# Editing a minibinder against a bacterial octanoyltransferase

A tryptophan on a loop is the most distinctive residue of this site on the octanoyltransferase of Cytophaga hutchinsonii. Around it lie a helix, a strand edge and further loops rich in glycine and charged residues. No binder here was made or assayed, and every structure and outcome was computed.

Target sequence: MHKNTNKSVLVEDLGLIDYQQAWDYQTQLFNSTIEKKLALRDLPEDEQVAPGNFLIFCEHPHVYTLGKSGKREHLLISEAQLQHAQAAYYEINRGGDITYHGPGQLVGYPIFDLDNFFTDIHKYLRYIEEAIILTLADFNIVAGRIDGLTGVWIESDNPLKARKICAMGVKASRWVTMHGFALNVQPDLTYFKNIVPCGIDDKAVTSIEQELNTTVSMQAVKDYLLKHLTALFELHIENTTHTT

Starting minibinder, 65 residues: MSNEKNYKLIVNGKEIEITKEEYEEVLDFLAEGLPPLDPDIEVSSGGIDVEGPEVYERIIDLLRR

A model of the two together, with the target as the first chain:
Amino acid sequence: MHKNTNKSVLVEDLGLIDYQQAWDYQTQLFNSTIEKKLALRDLPEDEQVAPGNFLIFCEHPHVYTLGKSGKREHLLISEAQLQHAQAAYYEINRGGDITYHGPGQLVGYPIFDLDNFFTDIHKYLRYIEEAIILTLADFNIVAGRIDGLTGVWIESDNPLKARKICAMGVKASRWVTMHGFALNVQPDLTYFKNIVPCGIDDKAVTSIEQELNTTVSMQAVKDYLLKHLTALFELHIENTTHTT
Amino acid sequence: MSNEKNYKLIVNGKEIEITKEEYEEVLDFLAEGLPPLDPDIEVSSGGIDVEGPEVYERIIDLLRR
């Protein structure tokens, strides 16, 4: 019997949201999607409608998050200095090392069932990178990749000048994804000076604002990025007002 | 500089230092290469974290270790 795939995506823009709240909501959608797809196995095939997908856009107040492979020493500032910077700190059950989020950084959390697209975590990660590369091109910024690293980089072919403009880490369970990307539109990049990345991802960071020497519309960035994600994944964007 | 084992693989909680080439090889293996194991997969810069039944033995065999 044929599998009924579902490329409908509910896009939710949460604005500036607390990190823990977004983590909890992302986790709820991830677990709910897995539960729904497992429950389908108990239905007749002609009643098996794949669960829809989600794309969360948000920004976070200043926060440092330490993943499973990091150490507290990779954050270079004390608790008192965190309070002066108005930054939170969390140790979380996420892959990777320490990272930073803050206002002006566009965070995206795609909660996709990859059974609707392709069951290849490597291809999924590269498709998101491509959408971001194409978005940057709409702002006349040439961007690329570095083999063996995730994310999107400026001057990626020059080891001395390469600088990360988008961080990325992804997870899949039962081919449902969580986590995603953080695109530096116009955050205060000085917050990155408070961390020492460990390992092979020790390069400089940049932003759209830094590359262009001006600010841009966050909404324009979201609009271009959604356009490119839609084209690459062949999404059908669901509007909640249409359900009535 | 010639030590290529700068990448990290965590399999069922056990850490293994790997090369860039091994990182890419594991990513390709984890795509559609592990049915019916259904592993949980997490990918970041220079790191892969995978959990699942029998996944450790299969990855160790892949890496010839």

In the starting model, the binder's third strand paired with target V170 and A172, while its first helix lay against target D120, H122 and G148. Each candidate was built from, and compared with, the best design so far, called the reference. All edited positions belong to the binder.

## 1. Positions 46 and 49

G to I at position 46, with D to E at position 49, was predicted to be highly unfavorable for binding. In the reference, loop residue G46 made a backbone hydrogen bond with target G148, and strand residue D49 formed a salt bridge with target K68. The candidate could not be placed reliably, and this result alone could not separate the edits.

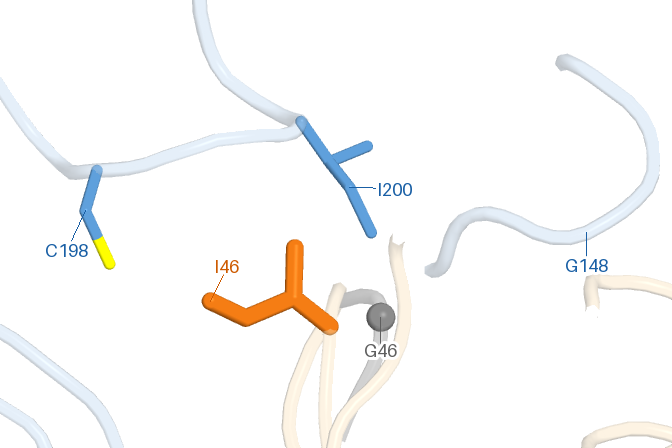
G to I at position 46 near target G148, C198 and I200, with old side chains in gray, new ones in orange and target residues in blue. The close-ups each come from a single predicted structure, whose polar contacts are dashed; some don't hold up in repeat predictions, and the text doesn't count them.

## 2. Position 49

With only D to E at position 49, predicted affinity came out about even. The longer acid kept the salt bridge to target K68, so either length seemed to serve. This pointed to the isoleucine as the likely problem in the previous candidate. The reference kept D49.

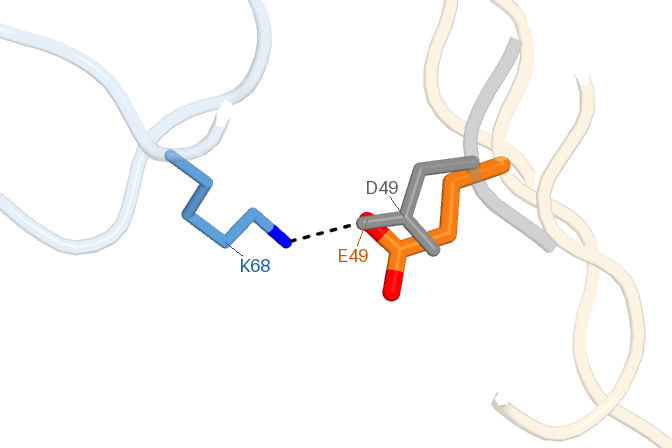
D to E at position 49 beside target K68.

## 3. Positions 30 and 31

Following L to I at position 30 and A to L at position 31, the binder was predicted to bind far more weakly. On the first helix, L30 had grazed target W175 and A31 had rested against target D120. No dependable complex emerged. Leucine may have crowded D120, or branched isoleucine may have suited the helix poorly.

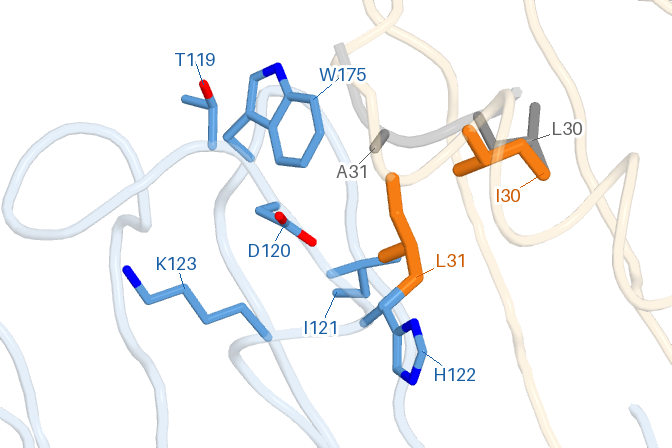
L to I at position 30 and A to L at position 31 near target D120, I121 and W175.

## 4. Positions 8 and 27

With K to P at position 8 and L to I at position 27, modelled engagement faded sharply. Binder K8 had only brushed target S69, while L27 had leaned on target H122. The candidate's placement was uncertain. Proline removes a backbone hydrogen bond donor from the first strand, and isoleucine reshapes a helix contact, so either could have been responsible.

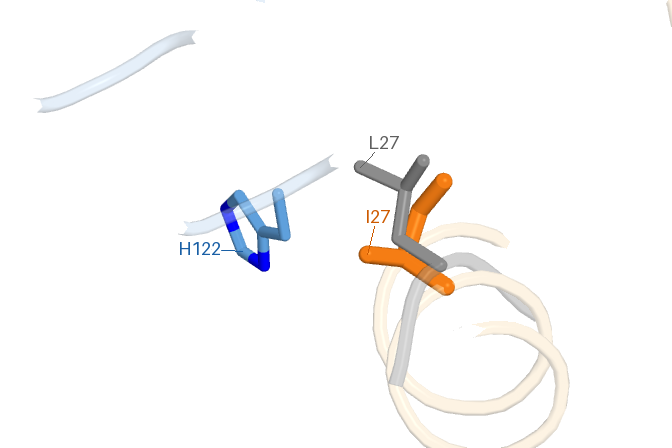
L to I at position 27 beside target H122, with the candidate laid onto the reference pose.

## 5. Position 46

G to N at position 46 was computed to be strongly unfavorable. The backbone hydrogen bond to target G148 disappeared, and asparagine only skimmed target C198 and G199. Binder D38 switched its salt bridge from target R174 to R41, and new hydrogen bonds from binder Y7 and D38 did not compensate. Both nonpolar and polar replacements had now fared badly, suggesting that this loop needed glycine's small size or backbone freedom.

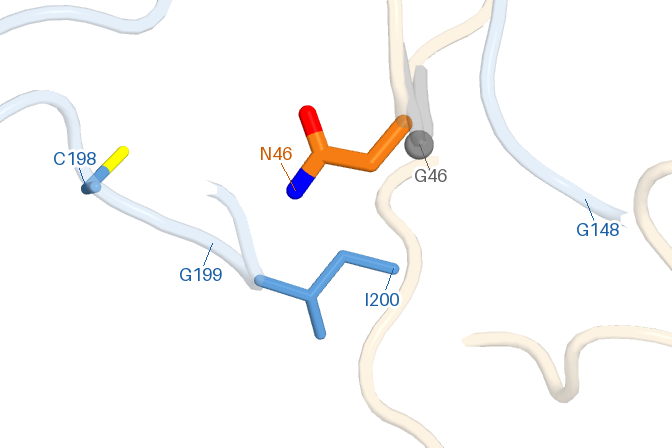
G to N at position 46 among target G148, C198, G199 and I200.

## 6. Positions 20 and 41

For K to H at position 20 with I to T at position 41, predicted affinity came out far behind. Binder K20 had touched target D147 and G148. Binder I41, on the pairing strand, had nestled against target I121 and W175 while its backbone bonded to A172. No convincing pose remained. Smaller, more polar threonine plausibly suited that hydrophobic patch poorly, although the histidine could also have contributed.

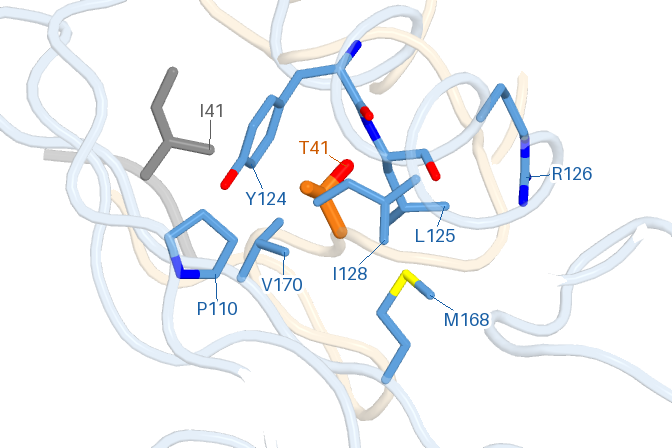
I to T at position 41, laid onto the reference pose, with target Y124, L125 and V170 among the residues drawn.

## 7. Position 43

Following V to H at position 43, predicted binding was much weaker. Valine had fitted against target I121 and L125, with its backbone paired to target V170. The histidine candidate found no trustworthy placement, probably because a larger, polar ring was hard to bury among aliphatic side chains without disturbing the strand pairing.

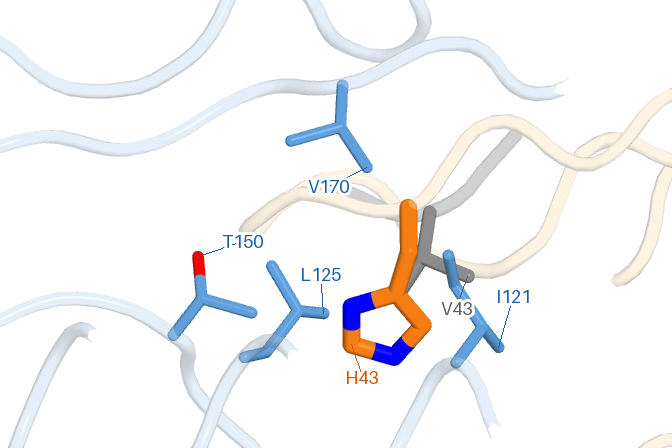
V to H at position 43 near target I121, L125, T150 and V170.

## 8. Position 35

With P to A at position 35, modelled engagement intensified. Proline had made no consistent target contact from the first helix, whereas alanine settled against target W175. Binder L30 also reached target I121, and Y7 hydrogen-bonded to the backbone of target G148, although K20 left target D147. Removing proline's ring may have let the helix sit more snugly on the hydrophobic patch. This candidate became the reference.

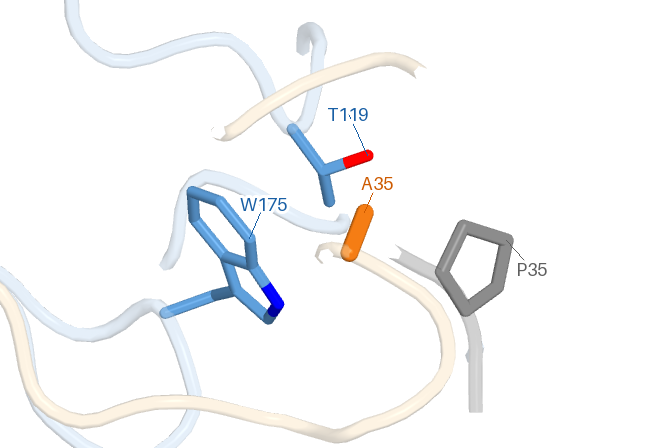
P to A at position 35 near target T119 and W175, with the old binder laid onto the new pose.

## 9. Positions 42 and 45

E to D at position 42, with S to G at position 45, was predicted to be very unfavorable. Aspartate kept the salt bridge to target K68 and contact with K171, but no longer reached R94 or G95. Glycine kept a backbone hydrogen bond to target T150 but lost serine's other bonds to T150 and D201. Both edits thinned the polar network, so neither could be singled out, and a new bond from binder S44 to the backbone of target M168 did not make up the loss.

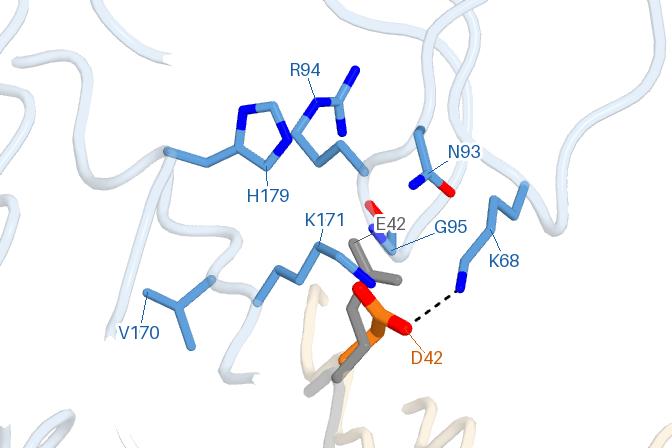
E to D at position 42 near target K68, R94, G95 and K171.

## 10. Position 20

For K to A at position 20, computed affinity came out roughly even. Lysine had lain against target G148, while alanine made no lasting contact. Binder D40 and S45 also lost some packing. The lysine apparently contributed little, and the reference stayed unchanged.

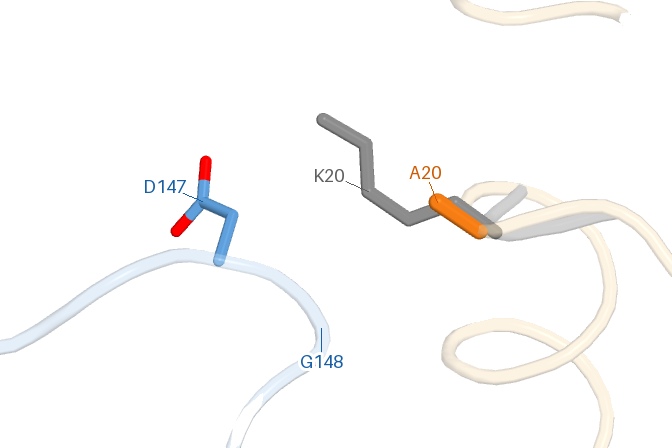
K to A at position 20 near target D147 and G148.

## 11. Positions 7 and 20

Following Y to R at position 7 and K to A at position 20, the binder was predicted to bind more strongly. From the first strand, arginine preserved tyrosine's contacts with target G148 and I200 and added a hydrogen bond to the backbone of target D147. Binder A20 only grazed that loop. Elsewhere, binder G46 regained its backbone bond with G148, S45 lost a bond to target T150, and E24 lay near the like-charged D147.

Because the alanine alone had been neutral, arginine probably supplied the gain. Its long side chain carries several hydrogen bond donors, which suit exposed backbone carbonyls. Both edits entered the reference.

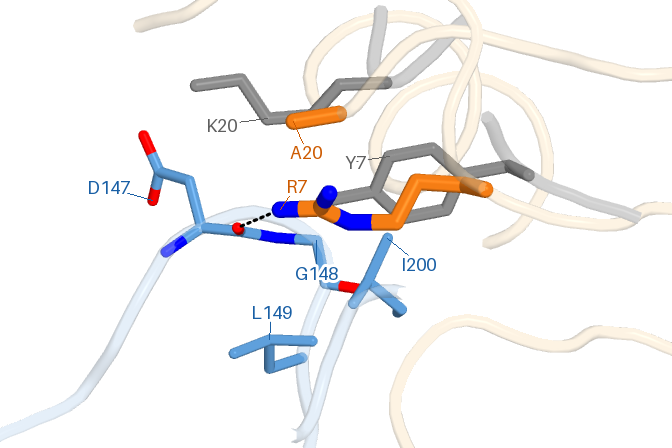
Y to R at position 7 and K to A at position 20 near target D147, G148, L149 and I200.

## 12. Position 45

With S to F at position 45, predicted engagement fell away steeply. Serine had hydrogen-bonded to target T150 and D201, and no credible complex was found with phenylalanine. The ring lacks a hydroxyl and was probably too bulky for this polar niche.

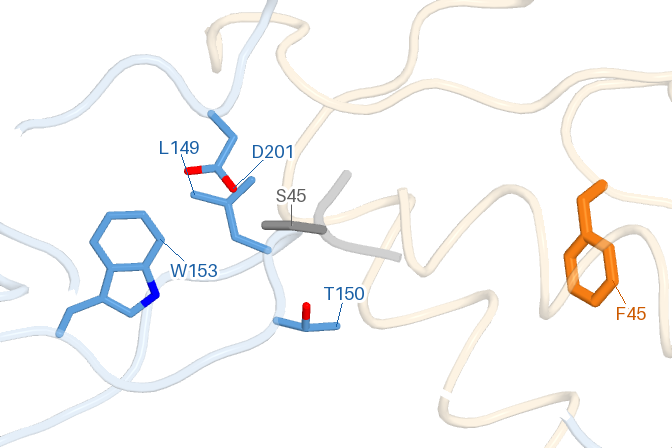
S to F at position 45 near target T150, W153 and D201, with the candidate laid onto the reference pose.

## 13. Position 20

A to Q at position 20 was predicted to be unfavorable. Glutamine pressed against target D147, which alanine had scarcely touched. The contacts did not explain the decline, and length alone was an unlikely cause, since lysine had earlier matched alanine. The reference kept A20.

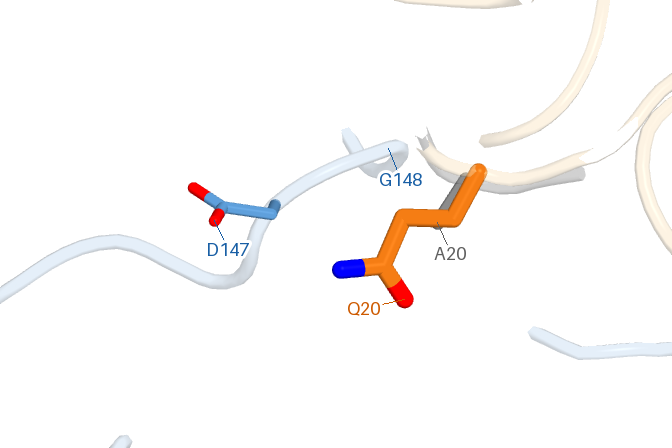
A to Q at position 20 beside target D147 and G148.

## 14. Position 47

For G to Y at position 47, modelled affinity came out about level. Glycine, on the fourth strand, had no regular target partner, while tyrosine lay across target S69, G95 and G96. There was evidently room for a ring, but the added contact brought no clear benefit, and the edit was not kept.

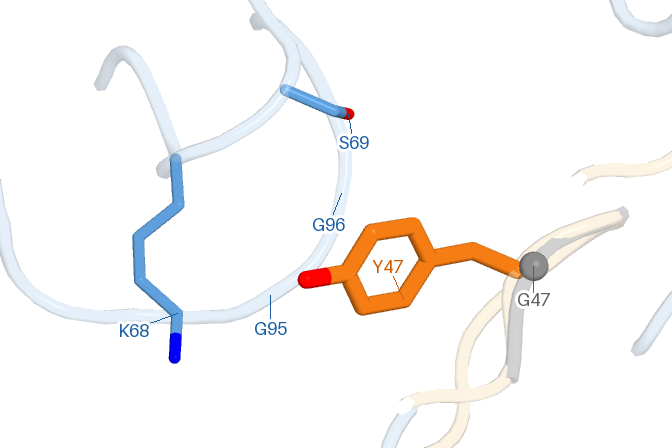
G to Y at position 47 near target K68, S69, G95 and G96.

## 15. Position 24

Following E to D at position 24, the binder was expected to bind about as strongly as before. The shorter acid on the first helix lost hydrogen bonds to target H122 and the G148 backbone. It still touched H122, formed the salt bridge with target R126 and sat near target D147. Charge therefore seemed to matter more than those bonds. The reference kept E24.

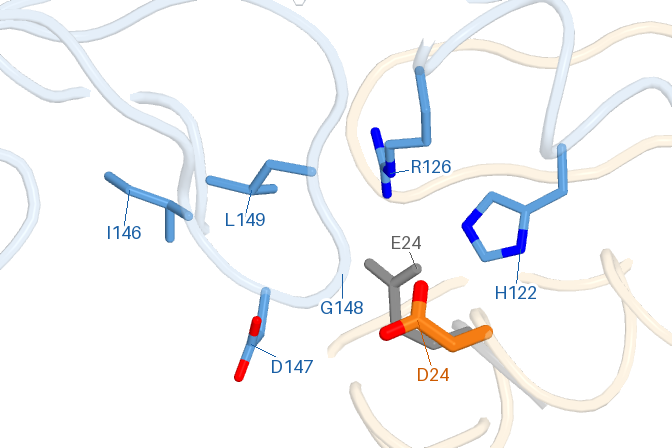
E to D at position 24 among target H122, R126, D147 and G148.

## 16. Position 42

With E to A at position 42, computed engagement faded drastically. Glutamate had formed a salt bridge with target K68, bonded to the G95 backbone and lain along R94 and K171. Alanine left the binder without a well-defined pose. Together with the earlier aspartate candidate, this suggested that the basic surroundings called for an acid, perhaps one with glutamate's reach.

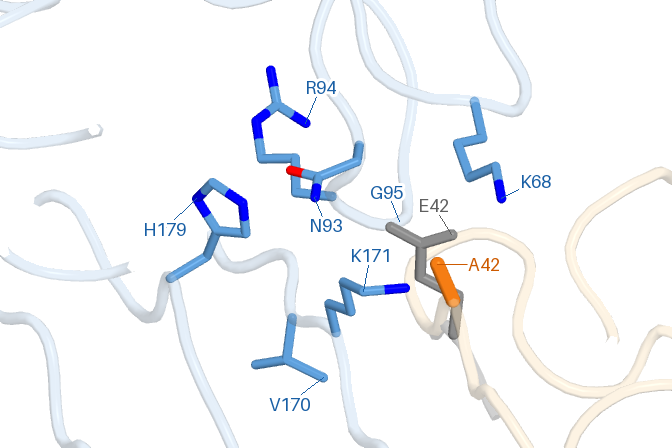
E to A at position 42 near target K68, R94, G95 and K171.

## 17. Positions 38 and 44

D to E at position 38, with S to A at position 44, was predicted to be neutral. In its loop, E38 stayed against target R174 and W175, lost the hydrogen bond to W175, and formed a salt bridge with target R41 while approaching the like-charged D115. Like serine, A44 only brushed target G95, G96, T150, M168 and G169. Binder E42 lost its hold on target R94 and G95. Gains and losses may have cancelled, and neither edit was kept.

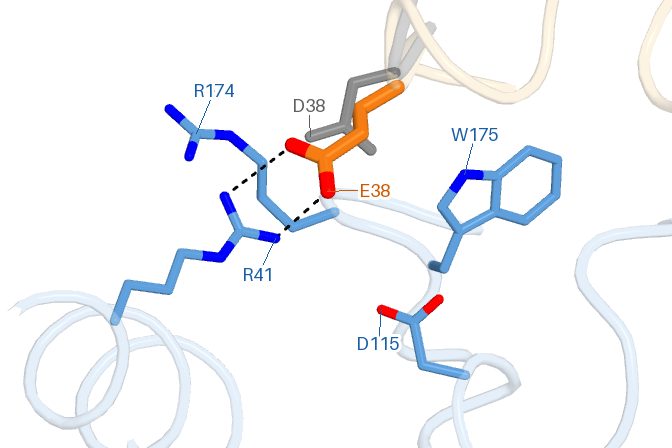
D to E at position 38 near target R41, D115, R174 and W175.

## 18. Position 24

For E to K at position 24, predicted affinity came out behind. Lysine lost the salt bridge to target R126 and the hydrogen bonds to H122 and G148, keeping only a light touch on H122. Binder E42 also slipped from target R94. Since aspartate had been tolerated, pairing with R126 probably outweighed any repulsion from target D147. The reference was retained.

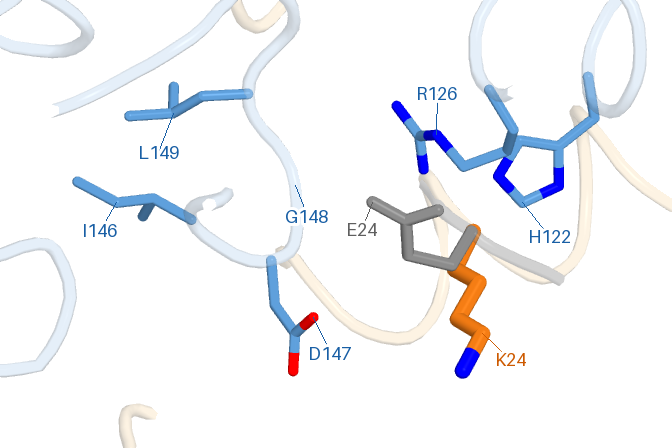
E to K at position 24 among target H122, R126, D147 and G148.

## The resulting design

The best design was candidate 11, carrying Y to R at position 7, K to A at position 20 and P to A at position 35. Its interface was modelled with confidence, and it was predicted to bind far better than the starting design.

Final sequence: MSNEKNRKLIVNGKEIEITAEEYEEVLDFLAEGLAPLDPDIEVSSGGIDVEGPEVYERIIDLLRR

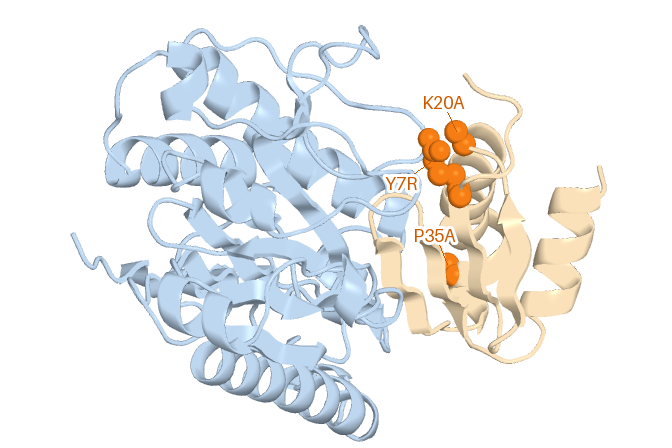
The whole final complex, with the target in pale blue, the binder in pale orange and side chains that differ from the start as orange spheres.

## What this target wants from a binder

The predictions favored a binder strand paired with target V170 and A172, presenting aliphatic I41 and V43 to the patch formed by target I121, L125 and W175. Between them, binder E42 supplied a long acid facing target K68. The following loop did best with a small hydroxyl at position 45, for target T150 and D201, and glycine at position 46.

Around this core, the models favored arginine at binder position 7 for the backbone of target D147 and G148, alanine at position 35 against target W175, and an acid of either length at position 24 for target R126. Positions 38, 44, 47 and 49 tolerated the replacements tried, without predicted gain.

The predictions argued against histidine at position 43, bulk at 45 or 46, removing the acid at 42, lysine at 24 and glutamine at 20. Edits at positions 8, 27, 30, 31 and 41 fared badly only in pairs, so their individual needs remained uncertain.